Target, an NAD(P)H-dependent FAD/FMN reductase: MPTLLGIHGSVTRPGRLYQALELALQSVKDEGDSISTSLLHLGDHRISFADGRPLPNFSDETESVVERVMAADMYIIATPIFRASFTGALKNLLDLVPVEGLMGKACGLLAMGATDHHYLTVDTQLRPVLAWFGAHLVPGAVYLQSRHFQDGQLADSQAISDLQSLAKAVVAMQRATADNGEMMGPSPLAAG

Starting binder, an 84-residue minibinder: MSKEEMKAALREIIRKFNRRVDAAAEKAEGRTEAMSESVDELRHIAKWAEKYREKGNWRDLRIADGFAKRGERILKELEREVNA

The two are predicted to dock like this:
Amino acid sequence: MPTLLGIHGSVTRPGRLYQALELALQSVKDEGDSISTSLLHLGDHRISFADGRPLPNFSDETESVVERVMAADMYIIATPIFRASFTGALKNLLDLVPVEGLMGKACGLLAMGATDHHYLTVDTQLRPVLAWFGAHLVPGAVYLQSRHFQDGQLADSQAISDLQSLAKAVVAMQRATADNGEMMGPSPLAAG
Amino acid sequence: MSKEEMKAALREIIRKFNRRVDAAAEKAEGRTEAMSESVDELRHIAKWAEKYREKGNWRDLRIADGFAKRGERILKELEREVNA
């Protein structure tokens, strides 16, 4: 059974972005009957900074978190916008993931920010990193702001529809690419 | 070459890598701490290569091959050491 992993790319307490990620994962569960979903919240785990050690040599949860990322078939990666970019915690996770671990896997992007000015931050900052890994990036991203929520719940009908469309597109891309060798691009940095 | 023939070739590359890791690890058992560290790293790589080989989609086999290629330099060095 293919696995969709939602990555909550901040260590902050679960809030509106977390709820939105849950909604996207739930929409796959509601549509589907052959996809397992789970949510990785980086704040739930003690993860070391990447320092060049092999994964088995970490004594905290670093290896098990990275192995959980590697075991998934497709992703929705969620981040708040901090300092005009995605979070340092998410970057650190990506620094720990073996280069092979995201190759050819479908990814959808979800962000939350304070202003309209940051709409393109995911496309200029996070998308290139995932493209370097060789991931299949769903076109378009969902960008949320406080105005899309009421009482901590995503309430804007267009934002809900966009999240559902993102999740559907990730599943469709996984189905189209997993067993199609012509969809694989060149290996990043000659990883072999 | 058909898609299935290409997949079979990749599976064989991964199986050969895994067999070589097992053989080298057996020869290294109980010898030095450096060899033990190399064996631990290779077994971790082989674990993931095997997990992706078992999934069996083209993408998964390419990922497994990537792991085997990353492990190759470590494995060649260990093989030289245990056969010296």

The site combined helical and loop residues of the target. The binder's second helix lay along target Pro56, Glu63, Glu67, Met70 and Ala71, and reached Asp73 and Lys105. Its third helix met the target loops around Asp73, Pro98 to Lys105 and Ala178 to Met184, while its first helix touched Asp179.

All complexes were computer models, and every binding outcome was predicted from them rather than measured. Each mutant was made from, and compared with, the best binder so far, called the baseline. Mutated residues always belong to the binder, and their contact partners to the target.

## Mutant 1: positions 48 and 54

The mutations were tryptophan 48 to glutamine and glutamate 54 to glutamine. Trp48 had rested against target Glu67, Met70 and Ala71, whereas Glu54 had no lasting contact. Predicted affinity fell, and the baseline stayed. Gln48 reached only Met70, so losing the large ring's coverage of the target helix was a plausible cause.

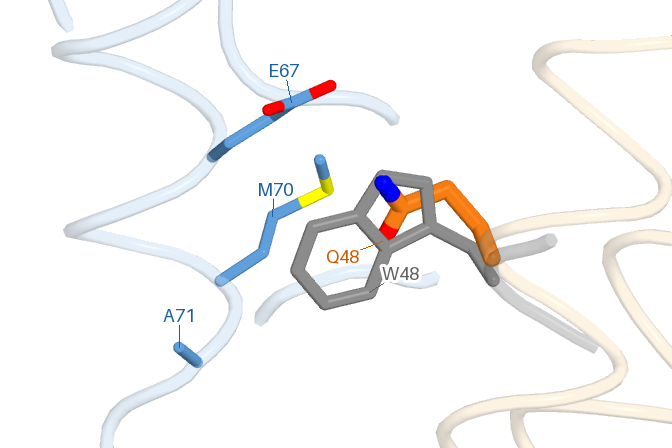
Tryptophan 48 to glutamine beside target Glu67, Met70 and Ala71, with the old side chain gray, the new one orange and target residues blue. Each close-up shows one of several predicted models, with close polar atoms joined by dashes; the description keeps to bonds found in a majority of the models.

## Mutant 2: positions 59 and 63

This mutant changed arginine 59 to asparagine and isoleucine 63 to methionine. Arg59 had formed a salt bridge with target Asp73, hydrogen-bonded to Gln174 and the backbones of Asp73 and Ala178, and lain against Gly104, Lys105 and Met184. Ile63 had touched Glu100 and Met103.

The mutant ranked far lower and was dropped. The short, neutral Asn59 bonded to the Met103 backbone but lost Asp73, Gln174 and Met184, while Met63 shifted to Lys105. Either change could have been costly.

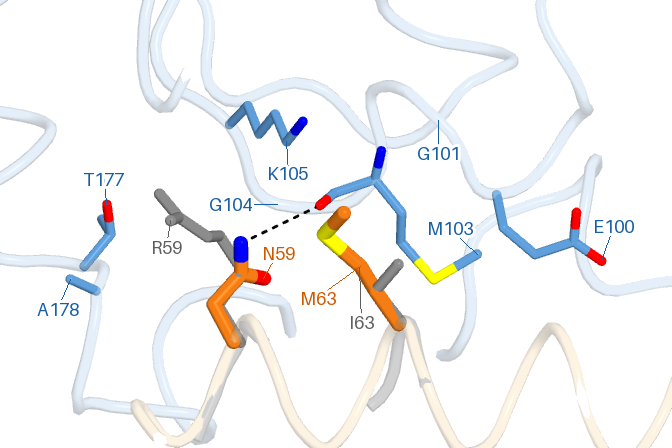
Arginine 59 to asparagine and isoleucine 63 to methionine, near target Glu100, Met103, Gly104 and Lys105.

## Mutant 3: positions 48, 58, 63 and 67

The mutations were tryptophan 48 to leucine, tryptophan 58 to tyrosine, isoleucine 63 to leucine and phenylalanine 67 to tyrosine. Trp58 had covered target Asp179 to Gly181, and the others had contacted Glu67, Met70, Ala71, Pro98, Glu100 and Met103. Predicted affinity decreased sharply, leaving the baseline in place. The binder could not be placed reliably, so no contacts explained the loss.

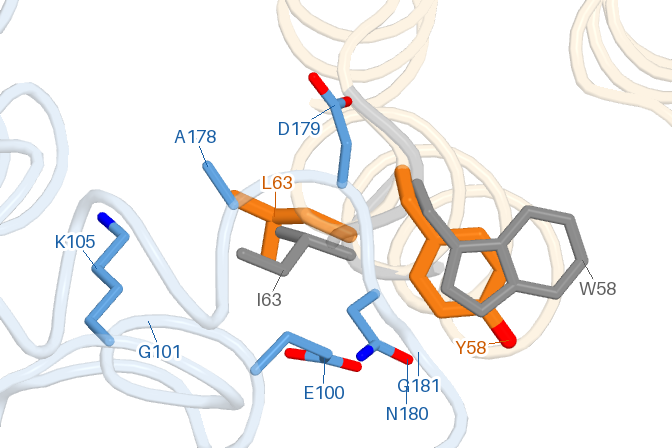
Tryptophan 58 to tyrosine and isoleucine 63 to leucine, near target Glu100 and Ala178 to Gly181.

## Mutant 4: positions 59 and 70

Here the mutations were arginine 59 to tyrosine and arginine 70 to asparagine. The arginines had formed salt bridges with target Asp73 and Glu100, respectively. The pair ranked lower and was not kept. Tyr59 spread from Met103 to Met184 and hydrogen-bonded to His136, and Asn70 bonded to Glu100. These neutral contacts apparently did not make up for the lost charge pairing.

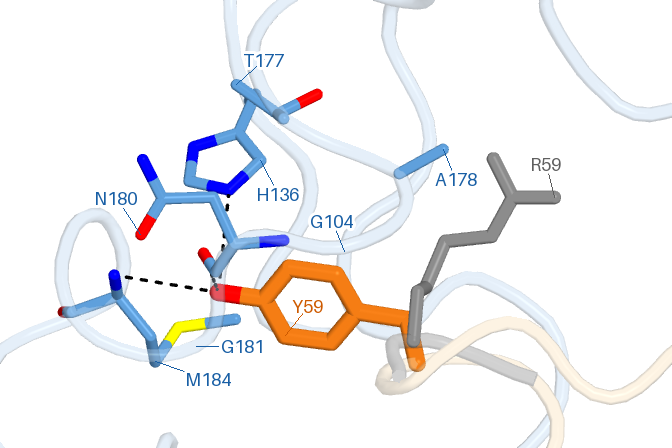
Arginine 59 to tyrosine among target Gly104, His136, Ala178 and Met184.

## Mutant 5: positions 47 and 59

Mutation of lysine 47 to glutamine accompanied arginine 59 to tyrosine. The old residues had paired with target Glu67 and Asp73, respectively. Predicted affinity fell, so the baseline held. Gln47 made no lasting contact, and Tyr59 again settled against the Thr177 to Met184 stretch without reaching Asp73. This too suggested that the acidic surface favored positive partners.

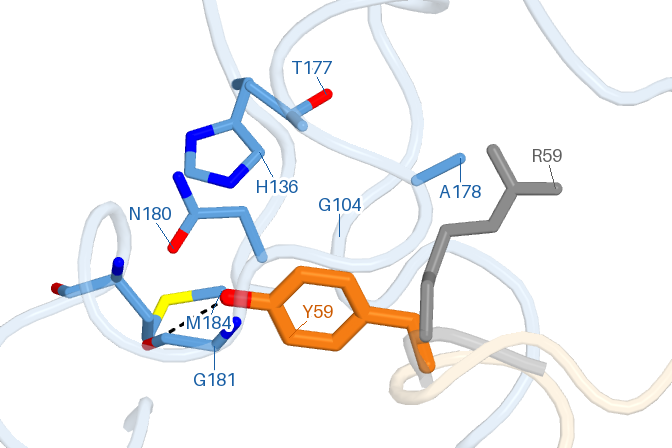
Arginine 59 to tyrosine near target Thr177, Ala178, Gly181 and Met184.

## Mutant 6: positions 7, 55, 59 and 67

This mutant combined lysine 7 to tyrosine, lysine 55 to tyrosine, arginine 59 to valine and phenylalanine 67 to methionine. Lys7 had paired with target Asp179, Lys55 and Arg59 with Asp73, and Phe67 had touched Met70, Pro98 and Glu100. It ranked far lower and was discarded. No dependable binding arrangement emerged, so the removal of positive charge was only a possible explanation.

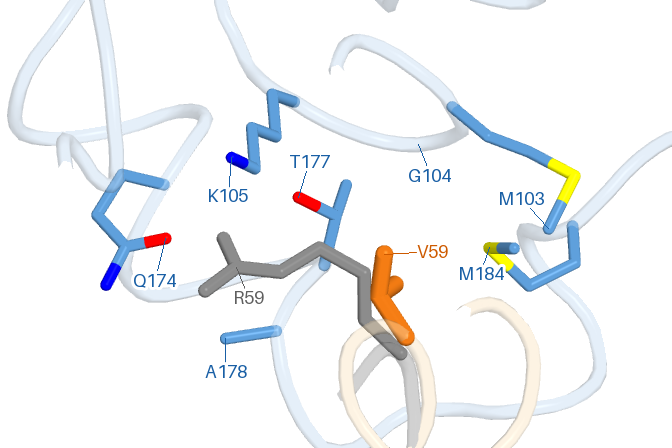
Arginine 59 to valine, overlaid on the baseline pose near target Gly104, Lys105, Gln174 and Met184.

## Mutant 7: positions 52 and 67

The mutations were tyrosine 52 to phenylalanine and phenylalanine 67 to tryptophan. Tyr52 had hydrogen-bonded to target Lys105 and the Met70 backbone, and Phe67 had lain against Met70, Pro98 and Glu100. A large fall in predicted affinity ruled the pair out. Lacking a hydroxyl, Phe52 only grazed its partners, while Trp67 kept the old contacts. The lost hydrogen bonds probably mattered, although the bulkier ring may also have contributed.

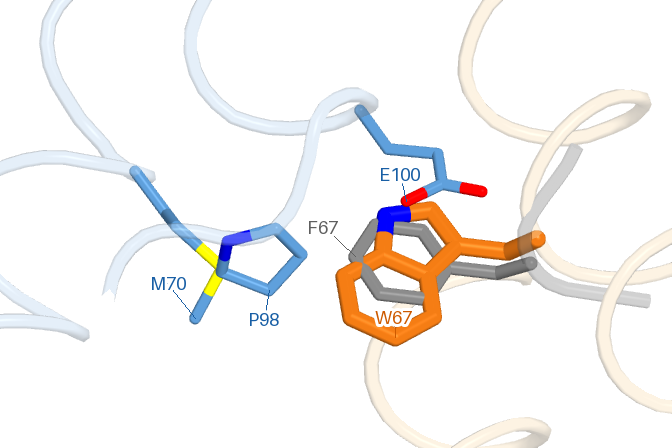
Phenylalanine 67 to tryptophan beside target Met70, Pro98 and Glu100.

## Mutant 8: positions 3 and 56

This mutant changed lysine 3 to alanine and glycine 56 to histidine. Lys3 had formed a salt bridge and hydrogen bond with target Asp179, which Gly56 only brushed. Predicted affinity was essentially unchanged, and the baseline remained. Ala3 lost the contact, His56 added little, and binder Lys55 let go of Ala71 and Asp73. Not every salt bridge, it seemed, was essential.

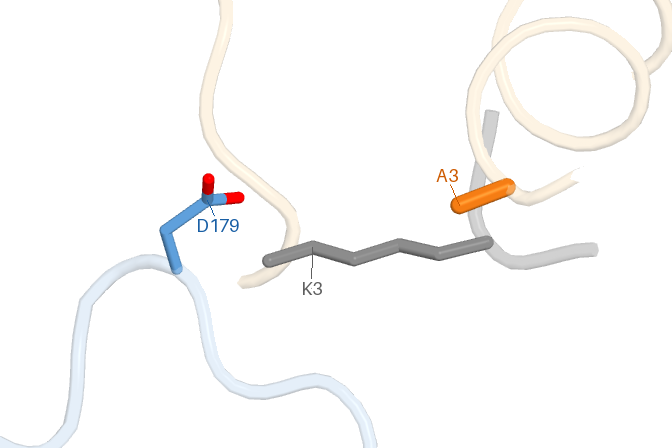
Lysine 3 to alanine near target Asp179.

## Mutant 9: positions 44 and 48

The mutations were histidine 44 to phenylalanine and tryptophan 48 to glutamine. His44 had touched target Pro56 and hydrogen-bonded to Glu63, while Trp48 had covered Glu67, Met70 and Ala71. Predicted affinity rose, and this mutant became the baseline.

Phe44 lay across Leu55, Pro56, Glu63, Glu67 and Met70, and Gln48 bonded to Glu67 while touching Met70. Because Gln48 had appeared in the lower-ranked mutant 1, the likely benefit came from the nonpolar ring at 44, alone or together with its smaller neighbor.

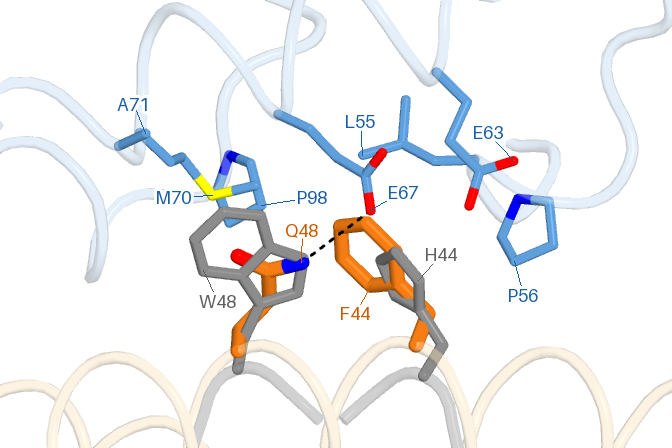
Histidine 44 to phenylalanine and tryptophan 48 to glutamine, against target Leu55, Pro56, Glu63, Glu67 and Met70.

## Mutant 10: positions 60 and 73

Here the mutations were aspartate 60 to methionine and arginine 73 to lysine. Asp60 had sat near the like-charged target Asp73, whereas binder Arg73 had no persistent partner. The mutant ranked far lower and was set aside. Met60 lay against Asp73, and binder Arg59 lost its bonds to Asp73 and Gln174. Despite the apparent repulsion, Asp60 may have helped hold that arginine in position.

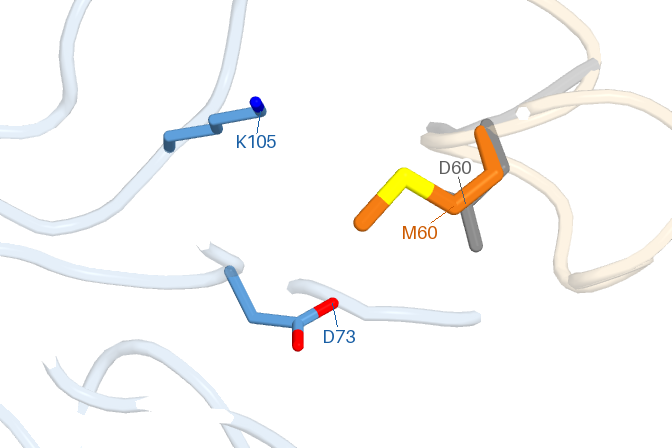
Aspartate 60 to methionine beside target Asp73 and Lys105.

## Mutant 11: positions 44, 47, 58 and 59

This mutant combined phenylalanine 44 to leucine, lysine 47 to glutamine, tryptophan 58 to threonine and arginine 59 to lysine. The aromatic residues had covered the target's Leu55 to Met70 patch and Asp179 loop, and the basic ones had paired with Glu67 and Asp73. Predicted affinity decreased steeply, and the baseline stood. The modeled complex was too uncertain to assign a cause or judge lysine as a substitute for arginine.

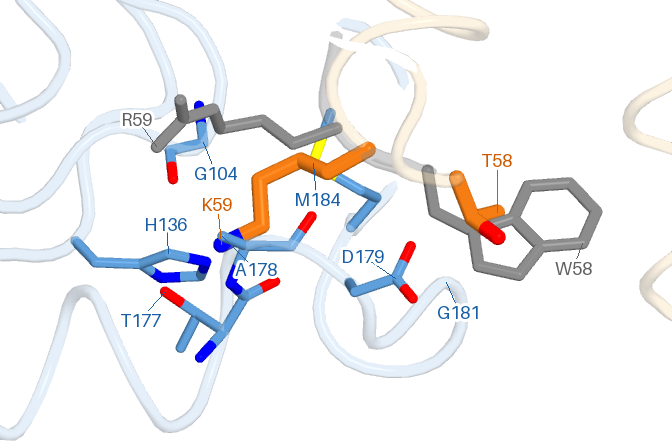
Arginine 59 to lysine and tryptophan 58 to threonine, overlaid on the baseline pose near target Gly104, Ala178, Asp179 and Met184.

## Mutant 12: positions 52 and 59

The mutations were tyrosine 52 to phenylalanine and arginine 59 to glutamine. Tyr52 had bonded to target Met70 and Lys105, and Arg59 to Asp73, Gln174 and Ala178. The combination ranked much lower and was rejected. Phe52 touched Met70 without hydrogen bonding, and Gln59 bonded to the Gly104 and Ala178 backbones but missed Asp73. Both mutations plausibly weakened the polar network around Lys105.

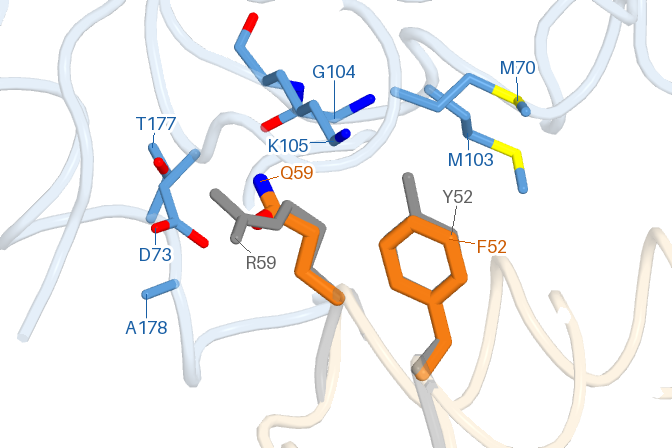
Arginine 59 to glutamine and tyrosine 52 to phenylalanine, near target Met70, Asp73, Gly104 and Lys105.

## Mutant 13: positions 41 and 59

Mutation of glutamate 41 to glutamine was paired with arginine 59 to phenylalanine. Glu41 had rested on target Pro54, and Arg59 had bridged Asp73 and the Ala178 loop. Predicted affinity fell heavily, so neither was carried forward. No trustworthy pose was found, although a phenyl ring could not have reproduced the arginine's side-chain bonds.

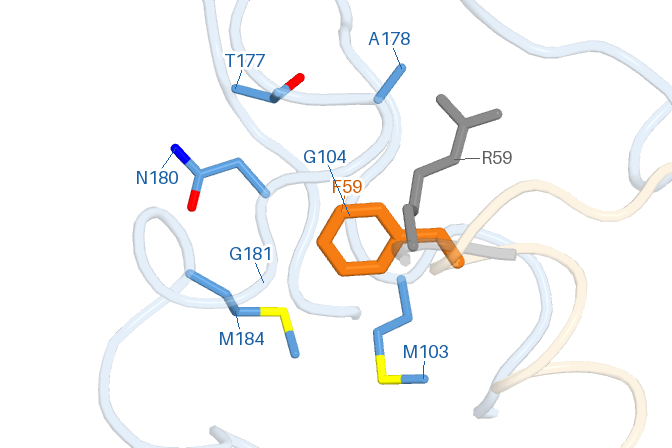
Arginine 59 to phenylalanine among target Met103, Gly104, Ala178 and Met184.

## Mutant 14: positions 3 and 73

This mutant changed lysine 3 to asparagine and arginine 73 to lysine. Lys3 had bonded to target Asp179, and binder Arg73 had no regular contact. It ranked about level with the baseline, which was retained. Neither new residue engaged the target. Lys3 again looked dispensable, and the tolerance of Lys73 pointed to Met60 as the problem in mutant 10.

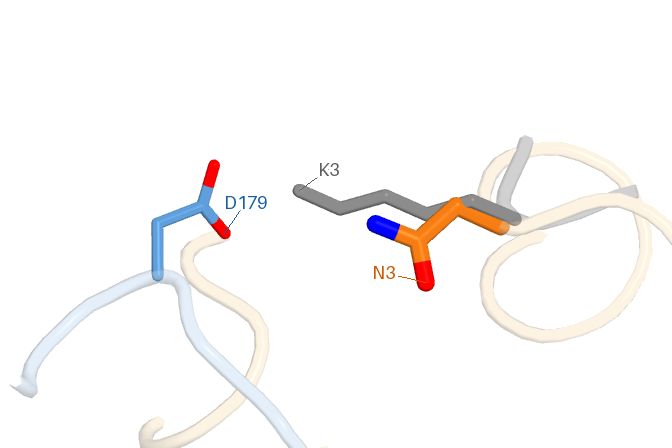
Lysine 3 to asparagine near target Asp179.

## Mutant 15: positions 40 and 67

The mutations were aspartate 40 to asparagine and phenylalanine 67 to methionine. Asp40 had only skimmed target Pro56 and Asn57, while Phe67 had touched Pro98 and Glu100. Predicted affinity increased substantially, making this the new baseline.

Asn40 settled against Pro56 and hydrogen-bonded to Asn57. Met67 traded Pro98 for Met70, which binder Tyr52 now also pressed against. A neutral amide near an acidic surface and a flexible nonpolar chain may both have helped, but their effects were not separated.

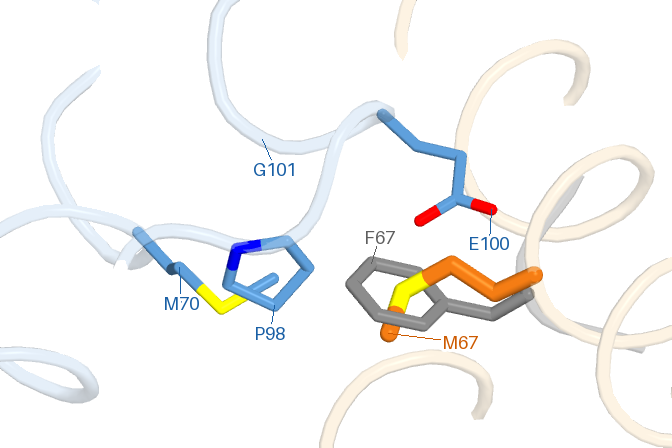
Phenylalanine 67 to methionine beside target Met70, Pro98 and Glu100.

## Mutant 16: positions 15, 57, 66 and 81

This mutant combined arginine 15 to lysine, asparagine 57 to alanine, glycine 66 to histidine and glutamate 81 to alanine. Binder Asn57 had touched target Ala178 and Asp179, Gly66 had lightly met Glu100, and the others had no stable contacts. It ranked higher and replaced the baseline.

His66 hydrogen-bonded to Glu100 and Ser187 and lay against Met103. Ala57 made only faint contact, and Lys15 and Ala81 none. Filling the space beside the glycine was a likely source of the gain, though it was not tested alone.

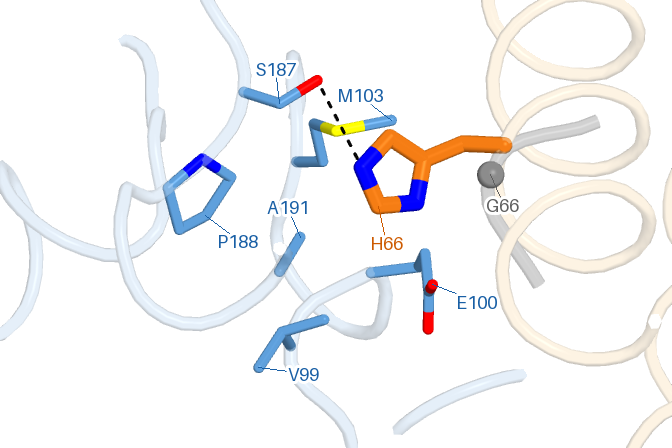
Glycine 66 to histidine among target Glu100, Met103 and Ser187.

## Mutant 17: positions 55, 59, 62 and 63

The mutations were lysine 55 to leucine, arginine 59 to glycine, arginine 62 to isoleucine and isoleucine 63 to glutamine. Lys55 and Arg59 had paired with target Asp73, Arg62 had contacted Gly181 and Met184, and Ile63 had touched Met103. Predicted affinity fell drastically, and the baseline was kept. The binder's placement was unreliable, perhaps because so much of the central interface had been removed.

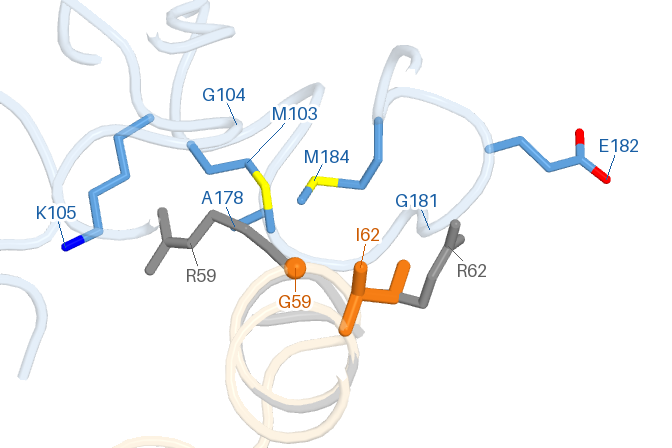
Arginine 59 to glycine and arginine 62 to isoleucine, overlaid on the baseline pose near target Gly104, Ala178, Gly181 and Met184.

## Mutant 18: positions 59 and 70

This mutant changed arginine 59 to glutamate and arginine 70 to glutamine, whose original side chains had paired with target Asp73 and Glu100. It ranked far lower and was not adopted. Glu59 contacted only Ala178 and the Gly181 backbone, and Gln70 scarcely reached Val99 and Glu100. Losing those salt bridges and placing an acid near Asp73 probably both counted against it.

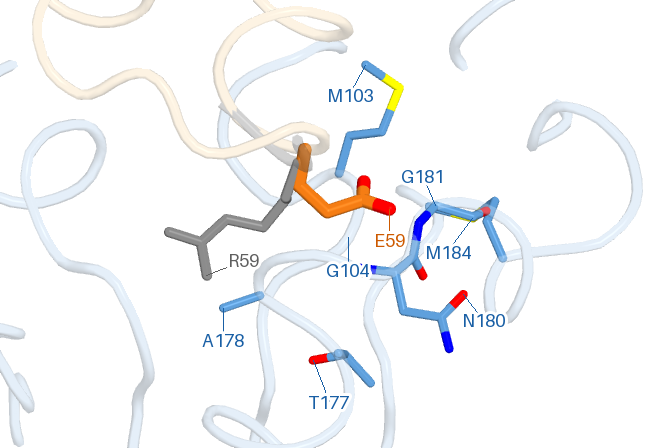
Arginine 59 to glutamate near target Gly104, Ala178 and Gly181.

## Final design and target preferences

The best design was mutant 16, which also carried the mutations of mutants 9 and 15. It ranked far higher than the starting binder, and its interface was modeled with confidence.

Final binder: MSKEEMKAALREIIKKFNRRVDAAAEKAEGRTEAMSESVNELRFIAKQAEKYREKGAWRDLRIADHMAKRGERILKELERAVNA

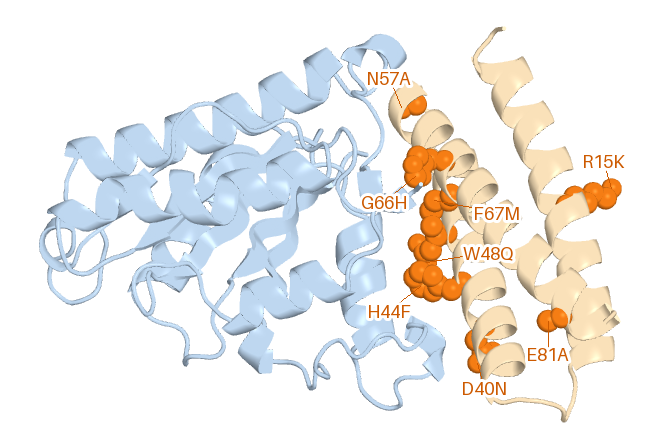
The whole final complex, with the target pale blue, the binder pale orange and side chains that differ from the start as orange spheres.

The predictions favored arginine at binder position 59, long enough to lie along target Gly104 and Lys105 and charged to pair with Asp73. Every mutant replacing it ranked lower, although each carried other mutations. They also favored keeping Asp60 beside it and the hydrogen-bonding hydroxyl of Tyr52.

Around the target's Pro56 and Met70, the preferred combination was a neutral amide at binder position 40, an aromatic ring at 44 with glutamine at 48, and a flexible nonpolar chain at 67. Histidine at 66 suited target Glu100, Met103 and Ser187. Binder Lys47 and Arg70 supplied positive partners for target Glu67 and Glu100, and Trp58, Arg62 and Ile63 covered the loops, though their individual contributions remained uncertain. Binder Lys3 appeared optional.

The changes to avoid, according to the predictions, were neutral or acidic residues at 59, methionine at 60, phenylalanine at 52 and simultaneous replacement of several central contact residues.